Engineer: The target is a Burkholderiales peptidase M1 alanyl aminopeptidase C-terminal domain-containing protein: MAVAIEHPAFKMNNPNRVRSVIHAFCLNNPASFHQADGSGYAFCAESVLALDPINPQVAARLARGLDRWRHFAQPYQGHMLSALKQVAACETLSADVKEVVSKALAS

The starting nanobody, numbered sequentially, is: QVQLVESGGGLVQVGGSLRLSCVVSGSVTSILRVGWYRQAPGKRREMVADINVFAPDKYAGSVKGRFTISRDNAKKTSYLQMNNVKPEDTGVYYCRLARAPSYWGQGTQVTVSS

Backbone model:
């Protein structure tokens, strides 16, 4: 969590670098993403919501990082569910992200 | 819950500078999208500047080149640097955290005097 926030891309205001760092953290860095306090999942949800109006397809791919929440033990499962619900609560959610999140919540 | 508190408003001379701050508190892990809005007497609230980390910063045409929006994610704070202020910049300035639903601060008054 703290590593992704402090990454130089956030300081350089470079959207493509920011997207790559967030994507790598949420999808390719399980040790840092799966934190017991749920901070990684909350960060993923916030990133999906910020990215969705810019690039819905990439935002949806990022949201898939929360798909397998039922396969995790507590407290991870509960935090992943909360993150999915945070995204689902957005009234202006793109069809791409809505589909991913709705399927994850239904499964 | 999430709370936003603006500060740094006040009286400033035409051509002067002022820096506004917006501190975000509560259950927020990072500031990925934050904006500044203003409302002059008798007018509607209008966007002044907006950060989305996935896009270039946006500015209202009337403030381009004079105002700069920024954020310090470690402090969960957004700043609006107002340079070369004009009388038409007078109004109440609000920060907005664009979420579902959006969160707003209570506003800080900026008054530009000649």
């Amino acid at each position: 969590m703290a590593v992704a926030i402090e990454h130089p891309a956030f300081k350089m205001n470079n959207p493509n670098r920011v997207r790559s760092v967030i994507h790598a953290f949420c999808l390719n860095n399980p040790a840092s993403f799966h934190q017991a306090d749920g901070s990684g999942y909350a960060f993923c949800a916030e990133s999906v919501l910020a990215l969705d109006p810019i690039n819905p397809q990439v935002a949806a791919r990022l949201a898939r990082g929360l798909d397998r929440w039922r396969h995790f033990a507590q407290p991870y499962q509960g935090h992943m569910l909360s993150a999915l619900k945070q995204v689902a609560a957005c009234e202006t959610l793109s069809a791409d992200v809505k589909e991913v999140v709705s399927k994850a919540l239904a499964s | 819950q999430v709370q936003l508190v603006e500060s740094g408003g006040g009286l400033v001379q035409v051509g002067g500078s002022l820096r506004l701050s917006c501190v975000v508190s509560g259950s927020v892990t990072s500031i990925l999208r934050v904006g500044w809005y203003r409302q002059a007497p008798g007018k509607r609230r209008e966007m002044v500047a907006d950060i989305n980390v996935f896009a270039p910063d946006k500015y209202a045409g009337s403030v381009k080149g004079r105002f700069t929006i920024s954020r310090d994610n470690a402090k969960k704070t957004s700043y609006l640097q107002m340079n070369n202020v004009k009388p038409e910049d007078t109004g109440v300035y609000y920060c907005r955290l664009a979420r579902a639903p959006s969160y707003w601060g209570q506003g800080t008054q900026v008054t530009v005097s000649s």

Analyst: All structures and outcomes here are computed predictions, not measurements.

Engineer: Gain, loss or no change from L32S+A100Y?

Analyst: A large predicted loss. In the starting design, CDR1's Leu32 rests against the target's Phe43, Glu46 and Ser47, and CDR3's Ala100 against its Ala89 and Cys90. The mutant has no reliable placement. Serine may fill too little space, or tyrosine too much.

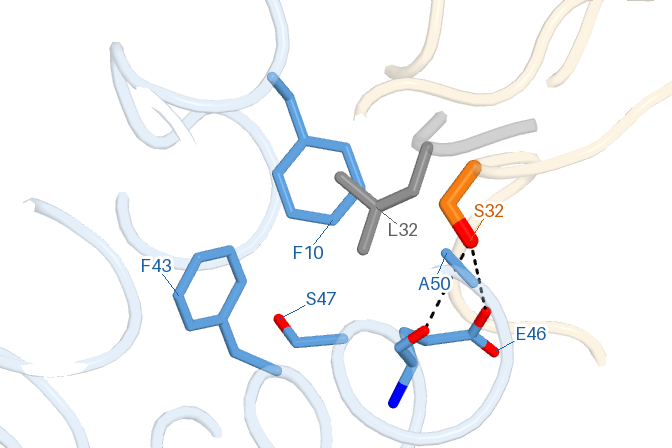
L32S near the target's Phe43, Glu46 and Ser47, with the old side chain gray, the new one orange and target residues blue. The close-ups each come from a single predicted structure, whose polar contacts are dashed; the text follows the consensus of the predictions, so the two can differ.

Engineer: True or false: with S30D+F54G+P56Y, the binder no longer binds as well as the incumbent.

Analyst: True, predicted binding is far weaker, with no dependable pose. Glycine removes CDR2's Phe54 ring from a largely hydrophobic target patch including Val18, Ile22, Leu51 and Ile54. Ser30's backbone hydrogen-bonds to the target's Glu46, which could repel aspartate. Pro56 has no consistent contact to lose.

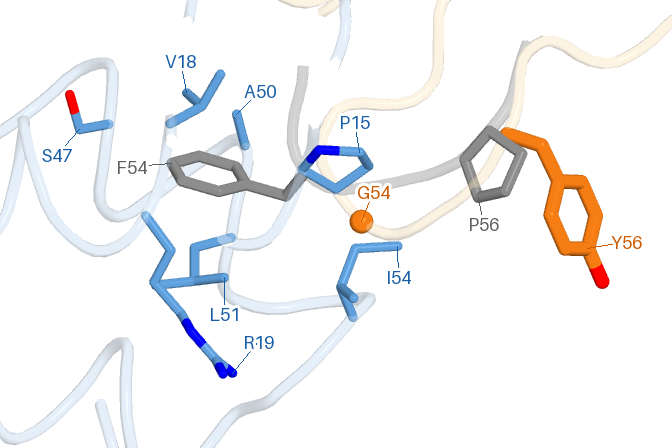
F54G and P56Y, overlaid on the earlier pose, near the target's Val18, Leu51 and Ile54.

Engineer: Is T29Q+D57I a poorer binder than the incumbent?

Analyst: No, a better one in prediction, and it becomes the incumbent. In CDR1, Gln29 gives up threonine's contact with the target's Met1 and one hydrogen bond to Glu46, but keeps the backbone bond and lies along Ser39, Ala42, Phe43 and Glu46. Its longer reach plausibly helps. CDR2's Ile57 grazes the target's Asn13, where aspartate makes no lasting contact.

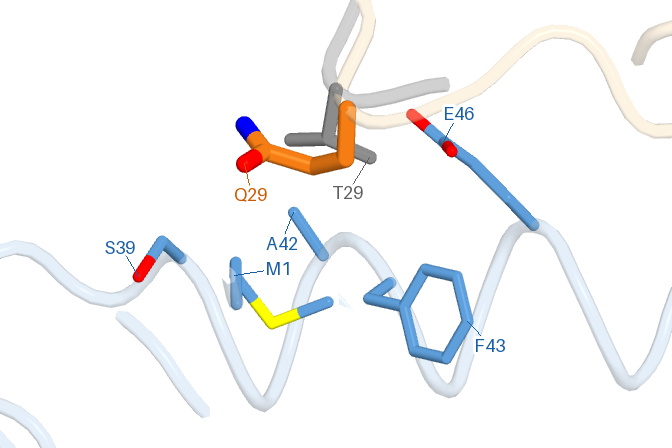
T29Q with the target's Met1, Ser39, Ala42, Phe43 and Glu46.

Engineer: What does S30H+F54L bring: gain, loss or no change?

Analyst: A large computed loss, and the pose becomes uncertain. Histidine may crowd Ser30's spot against the target's Ile5 and Phe43, while leucine may cover the hydrophobic patch less fully than Phe54.

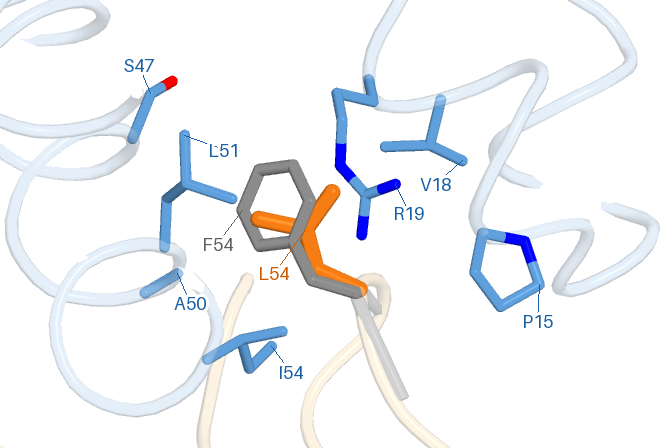
F54L near the target's Val18, Leu51 and Ile54.

Engineer: True or false: S30K+R33K+I57L weakens binding.

Analyst: True, as modelled. Lys30 reaches the target's Phe10 and hydrogen-bonds to Ile5's backbone, but loses Phe43 and the Glu46 bond. CDR1's Lys33 meets the target's Ala50 instead of brushing Pro53, and Leu57 leaves Asn13. The binder's Gln29 and Asn52 also lose packing, so the new contacts apparently don't compensate.

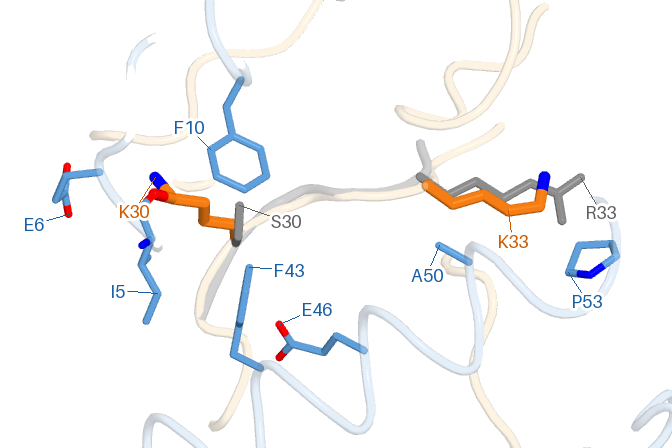
S30K and R33K with the target's Ile5, Phe10, Ala50 and Pro53.

Engineer: Is S30Q+L32M+R33P a poorer binder?

Analyst: Yes, predicted to be far poorer, with no trustworthy pose. Ser30 and Leu32 both sit against the target's Phe43, where longer side chains may fit badly. Proline at 33 could also distort the binder's backbone.

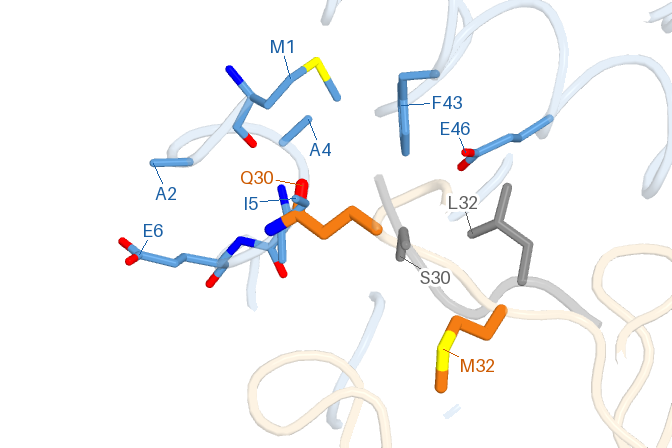
S30Q and L32M, overlaid on the earlier pose, near the target's Ile5, Phe43 and Glu46.

Engineer: Gain, loss or no change from Q29T+S30G+A100S?

Analyst: A predicted loss. Thr29 hydrogen-bonds to the target's Glu46 but lacks glutamine's packing, and Gly30 only skims Ile5 and Glu46. Ser100 adds hydrogen bonds to the target's backbone at Ala89 and Cys90, seemingly too little to offset a thinner CDR1 interface.

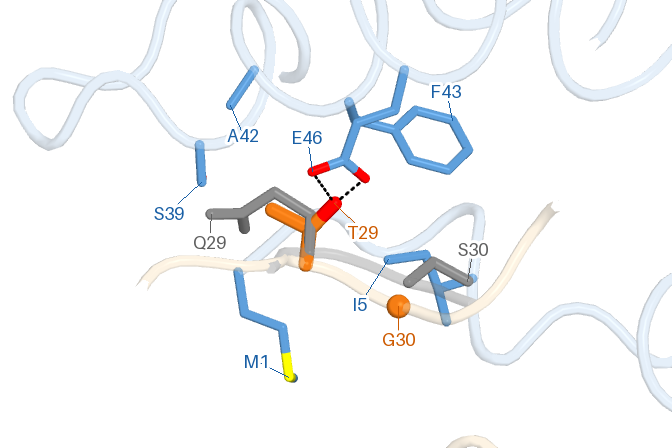
Q29T and S30G with the target's Ile5, Ala42, Phe43 and Glu46.

Engineer: True or false: F54L+A100Y binds less well than the incumbent.

Analyst: True, far less well by prediction, and no convincing pose emerges. Leucine removes the ring from the hydrophobic patch, and tyrosine adds bulk by the target's Ala89 and Cys90. Either could be responsible.

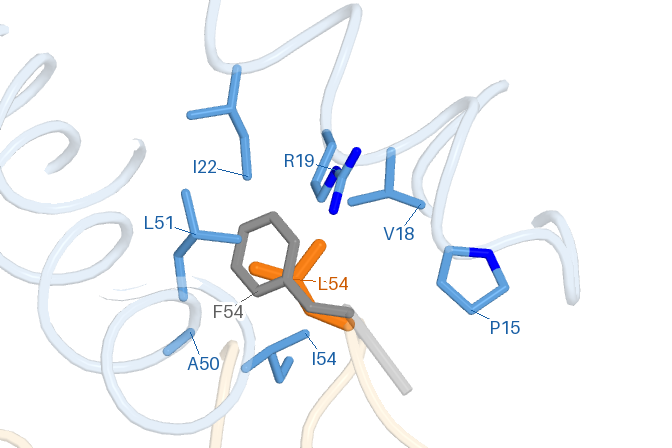
F54L near the target's Val18, Ile22, Leu51 and Ile54.

Engineer: Is S27E+R33Y a poorer binder?

Analyst: No, about equivalent in the models, so the incumbent stays. CDR1's Glu27 grazes the target's Glu46 just as serine does, and Tyr33 loses only arginine's faint touch on Pro53. Both positions look peripheral.

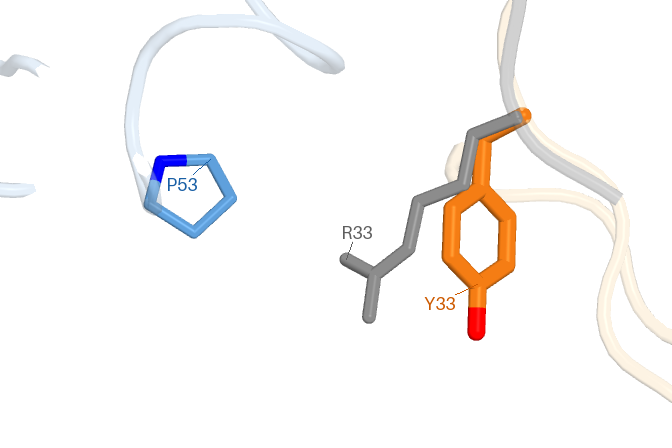
R33Y with the target's Pro53.

Engineer: Gain, loss or no change with Q29S+N52H?

Analyst: A large predicted loss, leaving the placement unresolved. Serine probably cannot span Gln29's stretch of target helix. CDR2's Asn52 hydrogen-bonds to the backbone of the target's Ala50 and contacts Ile54, a geometry histidine may not reproduce.

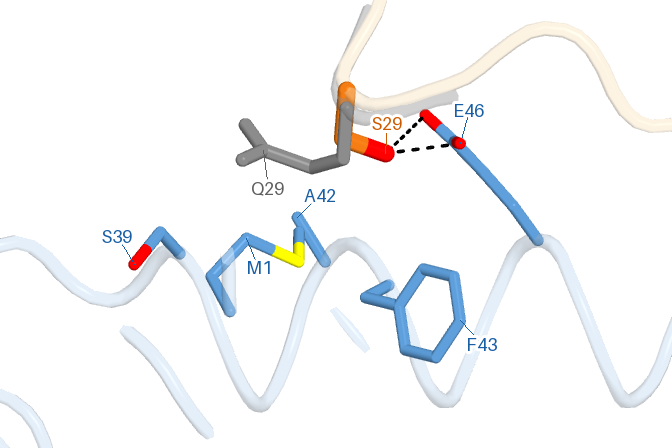
Q29S near the target's Ser39, Ala42, Phe43 and Glu46.

Engineer: True or false: S30A+R33H weakens binding.

Analyst: False; predicted binding is far better, and this becomes the incumbent. Ala30 keeps the target's Phe43 and the backbone bond to Glu46, dropping Ile5. His33 brushes Ala50 rather than Pro53. A small nonpolar group may suit Phe43, but these contacts hardly explain so large a gain.

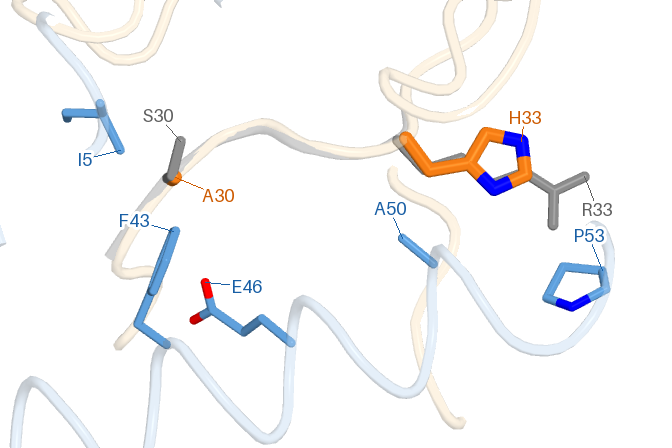
S30A and R33H with the target's Ile5, Phe43, Glu46, Ala50 and Pro53.

Engineer: Is F54Y+I57V a poorer binder?

Analyst: Yes, it is predicted to be poorer. Tyr54 retains much of the patch but loses the target's Val18 and Ser47, perhaps because its hydroxyl fits awkwardly. The shorter Val57 only grazes the target's Asn13, which Ile57 now lies against.

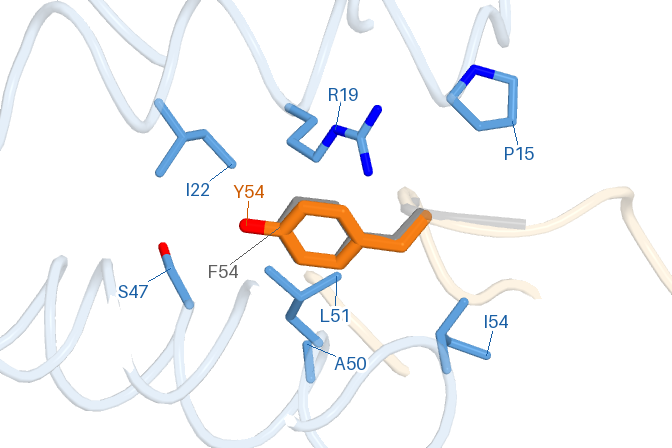
F54Y with the target's Arg19, Ile22, Ser47 and Leu51.

Engineer: Gain, loss or no change from L32N+R99M?

Analyst: A computed loss. Polar Asn32 makes only glancing contacts where leucine nestles against the target's Phe43, Glu46 and Ser47. In CDR3, Met99 still touches Glu46 but, being uncharged, forfeits arginine's salt bridge.

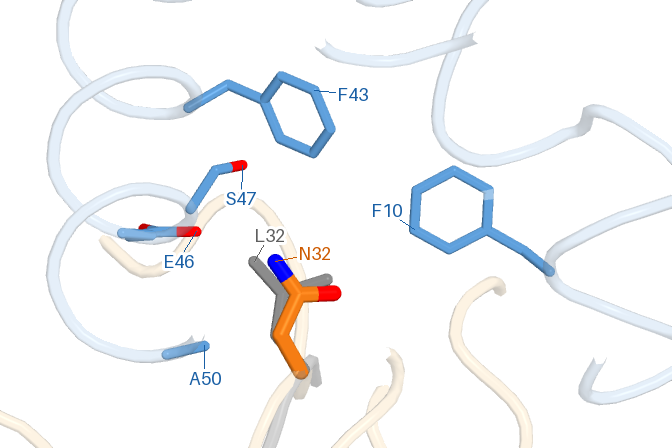
L32N with the target's Phe43, Glu46 and Ser47.

Engineer: True or false: A30M+N52Y binds less well than the incumbent.

Analyst: True, predicted binding falls sharply, and no pose is credible. Both substitutions add bulk at close contacts, Ala30's with the target's Phe43 and Asn52's with Ala50, so crowding is plausible.

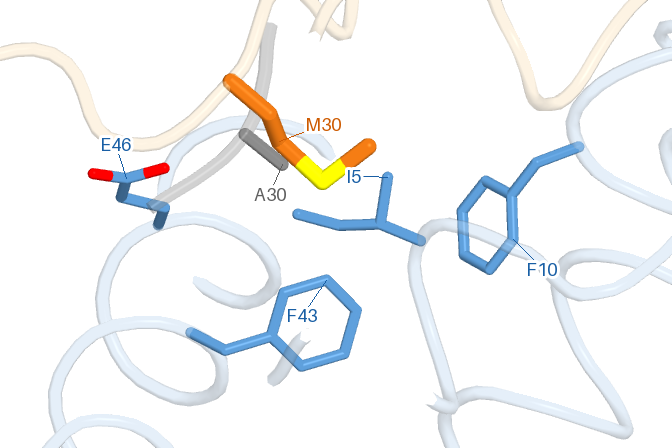
A30M near the target's Ile5, Phe43 and Glu46.

Engineer: Is A100S+P101R+S102A a poorer binder?

Analyst: No, it is predicted to bind better and becomes the incumbent. Ser100 contacts the target's Ala89 and Cys90, where alanine in the previous incumbent reaches only Cys90. Positions 101 and 102 make no persistent contact before or after, but might reshape CDR3, so serine cannot take sole credit.

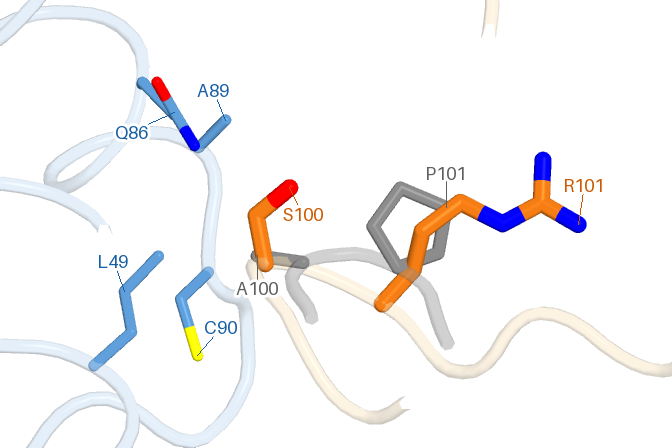
A100S and P101R near the target's Gln86, Ala89 and Cys90.

Engineer: Gain, loss or no change from F54L+P56R?

Analyst: A large predicted loss. Leu54 gains the target's Pro15 but loses Ile22, Ser47 and Ala50. Arg56 leans on Pro15, which proline only brushes. CDR2 seems to resettle: Asn52 loses its hydrogen bond, Ala55 leaves the target's Ile54, and Val53 trades Val18 for Ala50 and Leu51.

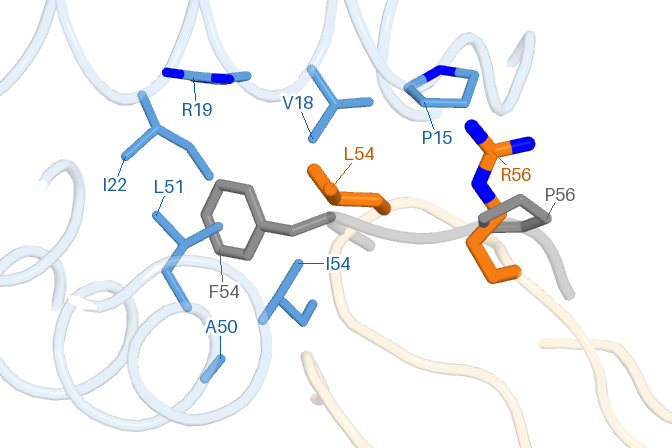
F54L and P56R with the target's Pro15, Arg19, Ile22 and Leu51.

Engineer: True or false: L32M+N52L+A55V weakens binding.

Analyst: True, in prediction. Met32 adds the target's Phe10 and Ala50, Val55 keeps Ile54, and framework Arg71 gains a hydrogen bond to Asn13. However, Leu52 cannot make asparagine's bond to the Ala50 backbone, and Phe54 loses Ser47, which may outweigh those additions.

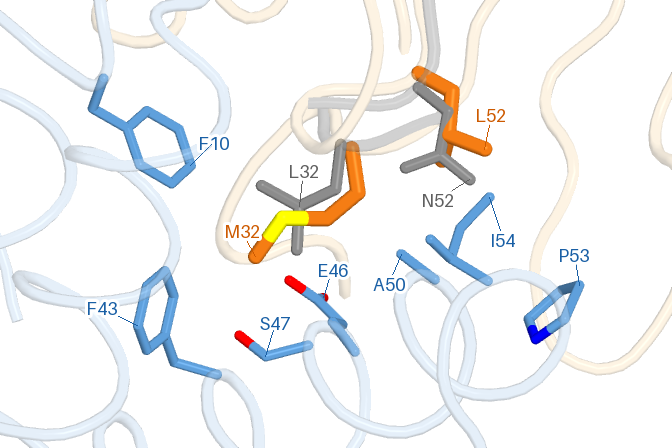
L32M and N52L with the target's Phe10, Phe43, Ala50 and Ile54.

Engineer: Is V53H+F54W+S100G a poorer binder?

Analyst: Yes, far poorer as modelled, and the pose moves. His53 leaves the target's Val18 for Ala4, Ile5 and His7. Trp54 finds Met12, Val21 and a hydrogen bond to Ser47's backbone, but abandons Arg19, Ile22 and Ile54. Gly100 retains only faint contacts, and Arg71 loses its bond to the target's Phe10 backbone. The larger CDR2 side chains may force the shift.

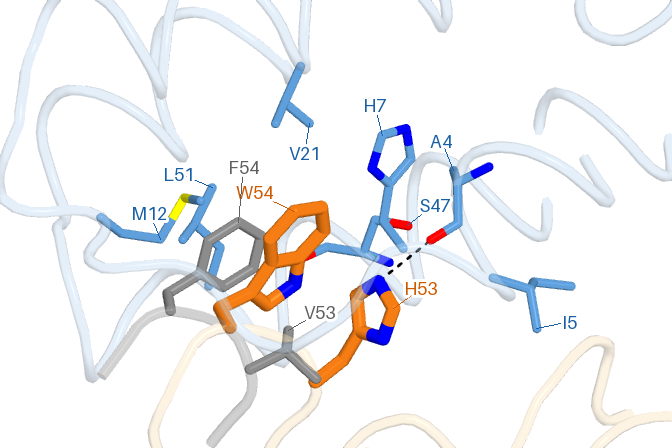
F54W and V53H with the target's Ile5, His7, Met12, Val21 and Ser47.

Engineer: Which design is best overall?

Analyst: The one carrying T29Q+S30A+R33H+D57I+A100S+P101R+S102A, predicted to bind far better than the start, with a confidently modelled interface: QVQLVESGGGLVQVGGSLRLSCVVSGSVQAILHVGWYRQAPGKRREMVADINVFAPIKYAGSVKGRFTISRDNAKKTSYLQMNNVKPEDTGVYYCRLARSRAYWGQGTQVTVSS

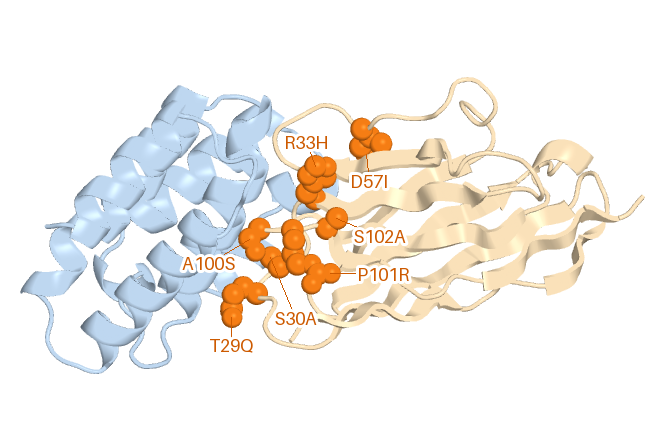
The final complex, with the target pale blue, the binder pale orange and side chains that differ from the start as orange spheres.

Engineer: What does this target want from a binder?

Analyst: The predictions favor close coverage of its helical face, though no substitution appears alone, so individual preferences are inferences. Around the target's Phe43 and Glu46, they favor long, polar Gln29, small Ala30, hydrophobic Leu32 and positively charged Arg99.

In CDR2, they favor Phe54 on the patch around the target's Ile22, Leu51 and Ile54, flanked by compact Val53 and Ala55, with Asn52 hydrogen-bonding to the Ala50 backbone. Ile57 against Asn13, Arg71 bonded to Phe10's backbone, and small Ser100 against Ala89 and Cys90 complete the interface.

They disfavor bulk at binder positions 30, 52 and 100, shortening Gln29, polar side chains at 32, and replacing Phe54, even with another aromatic.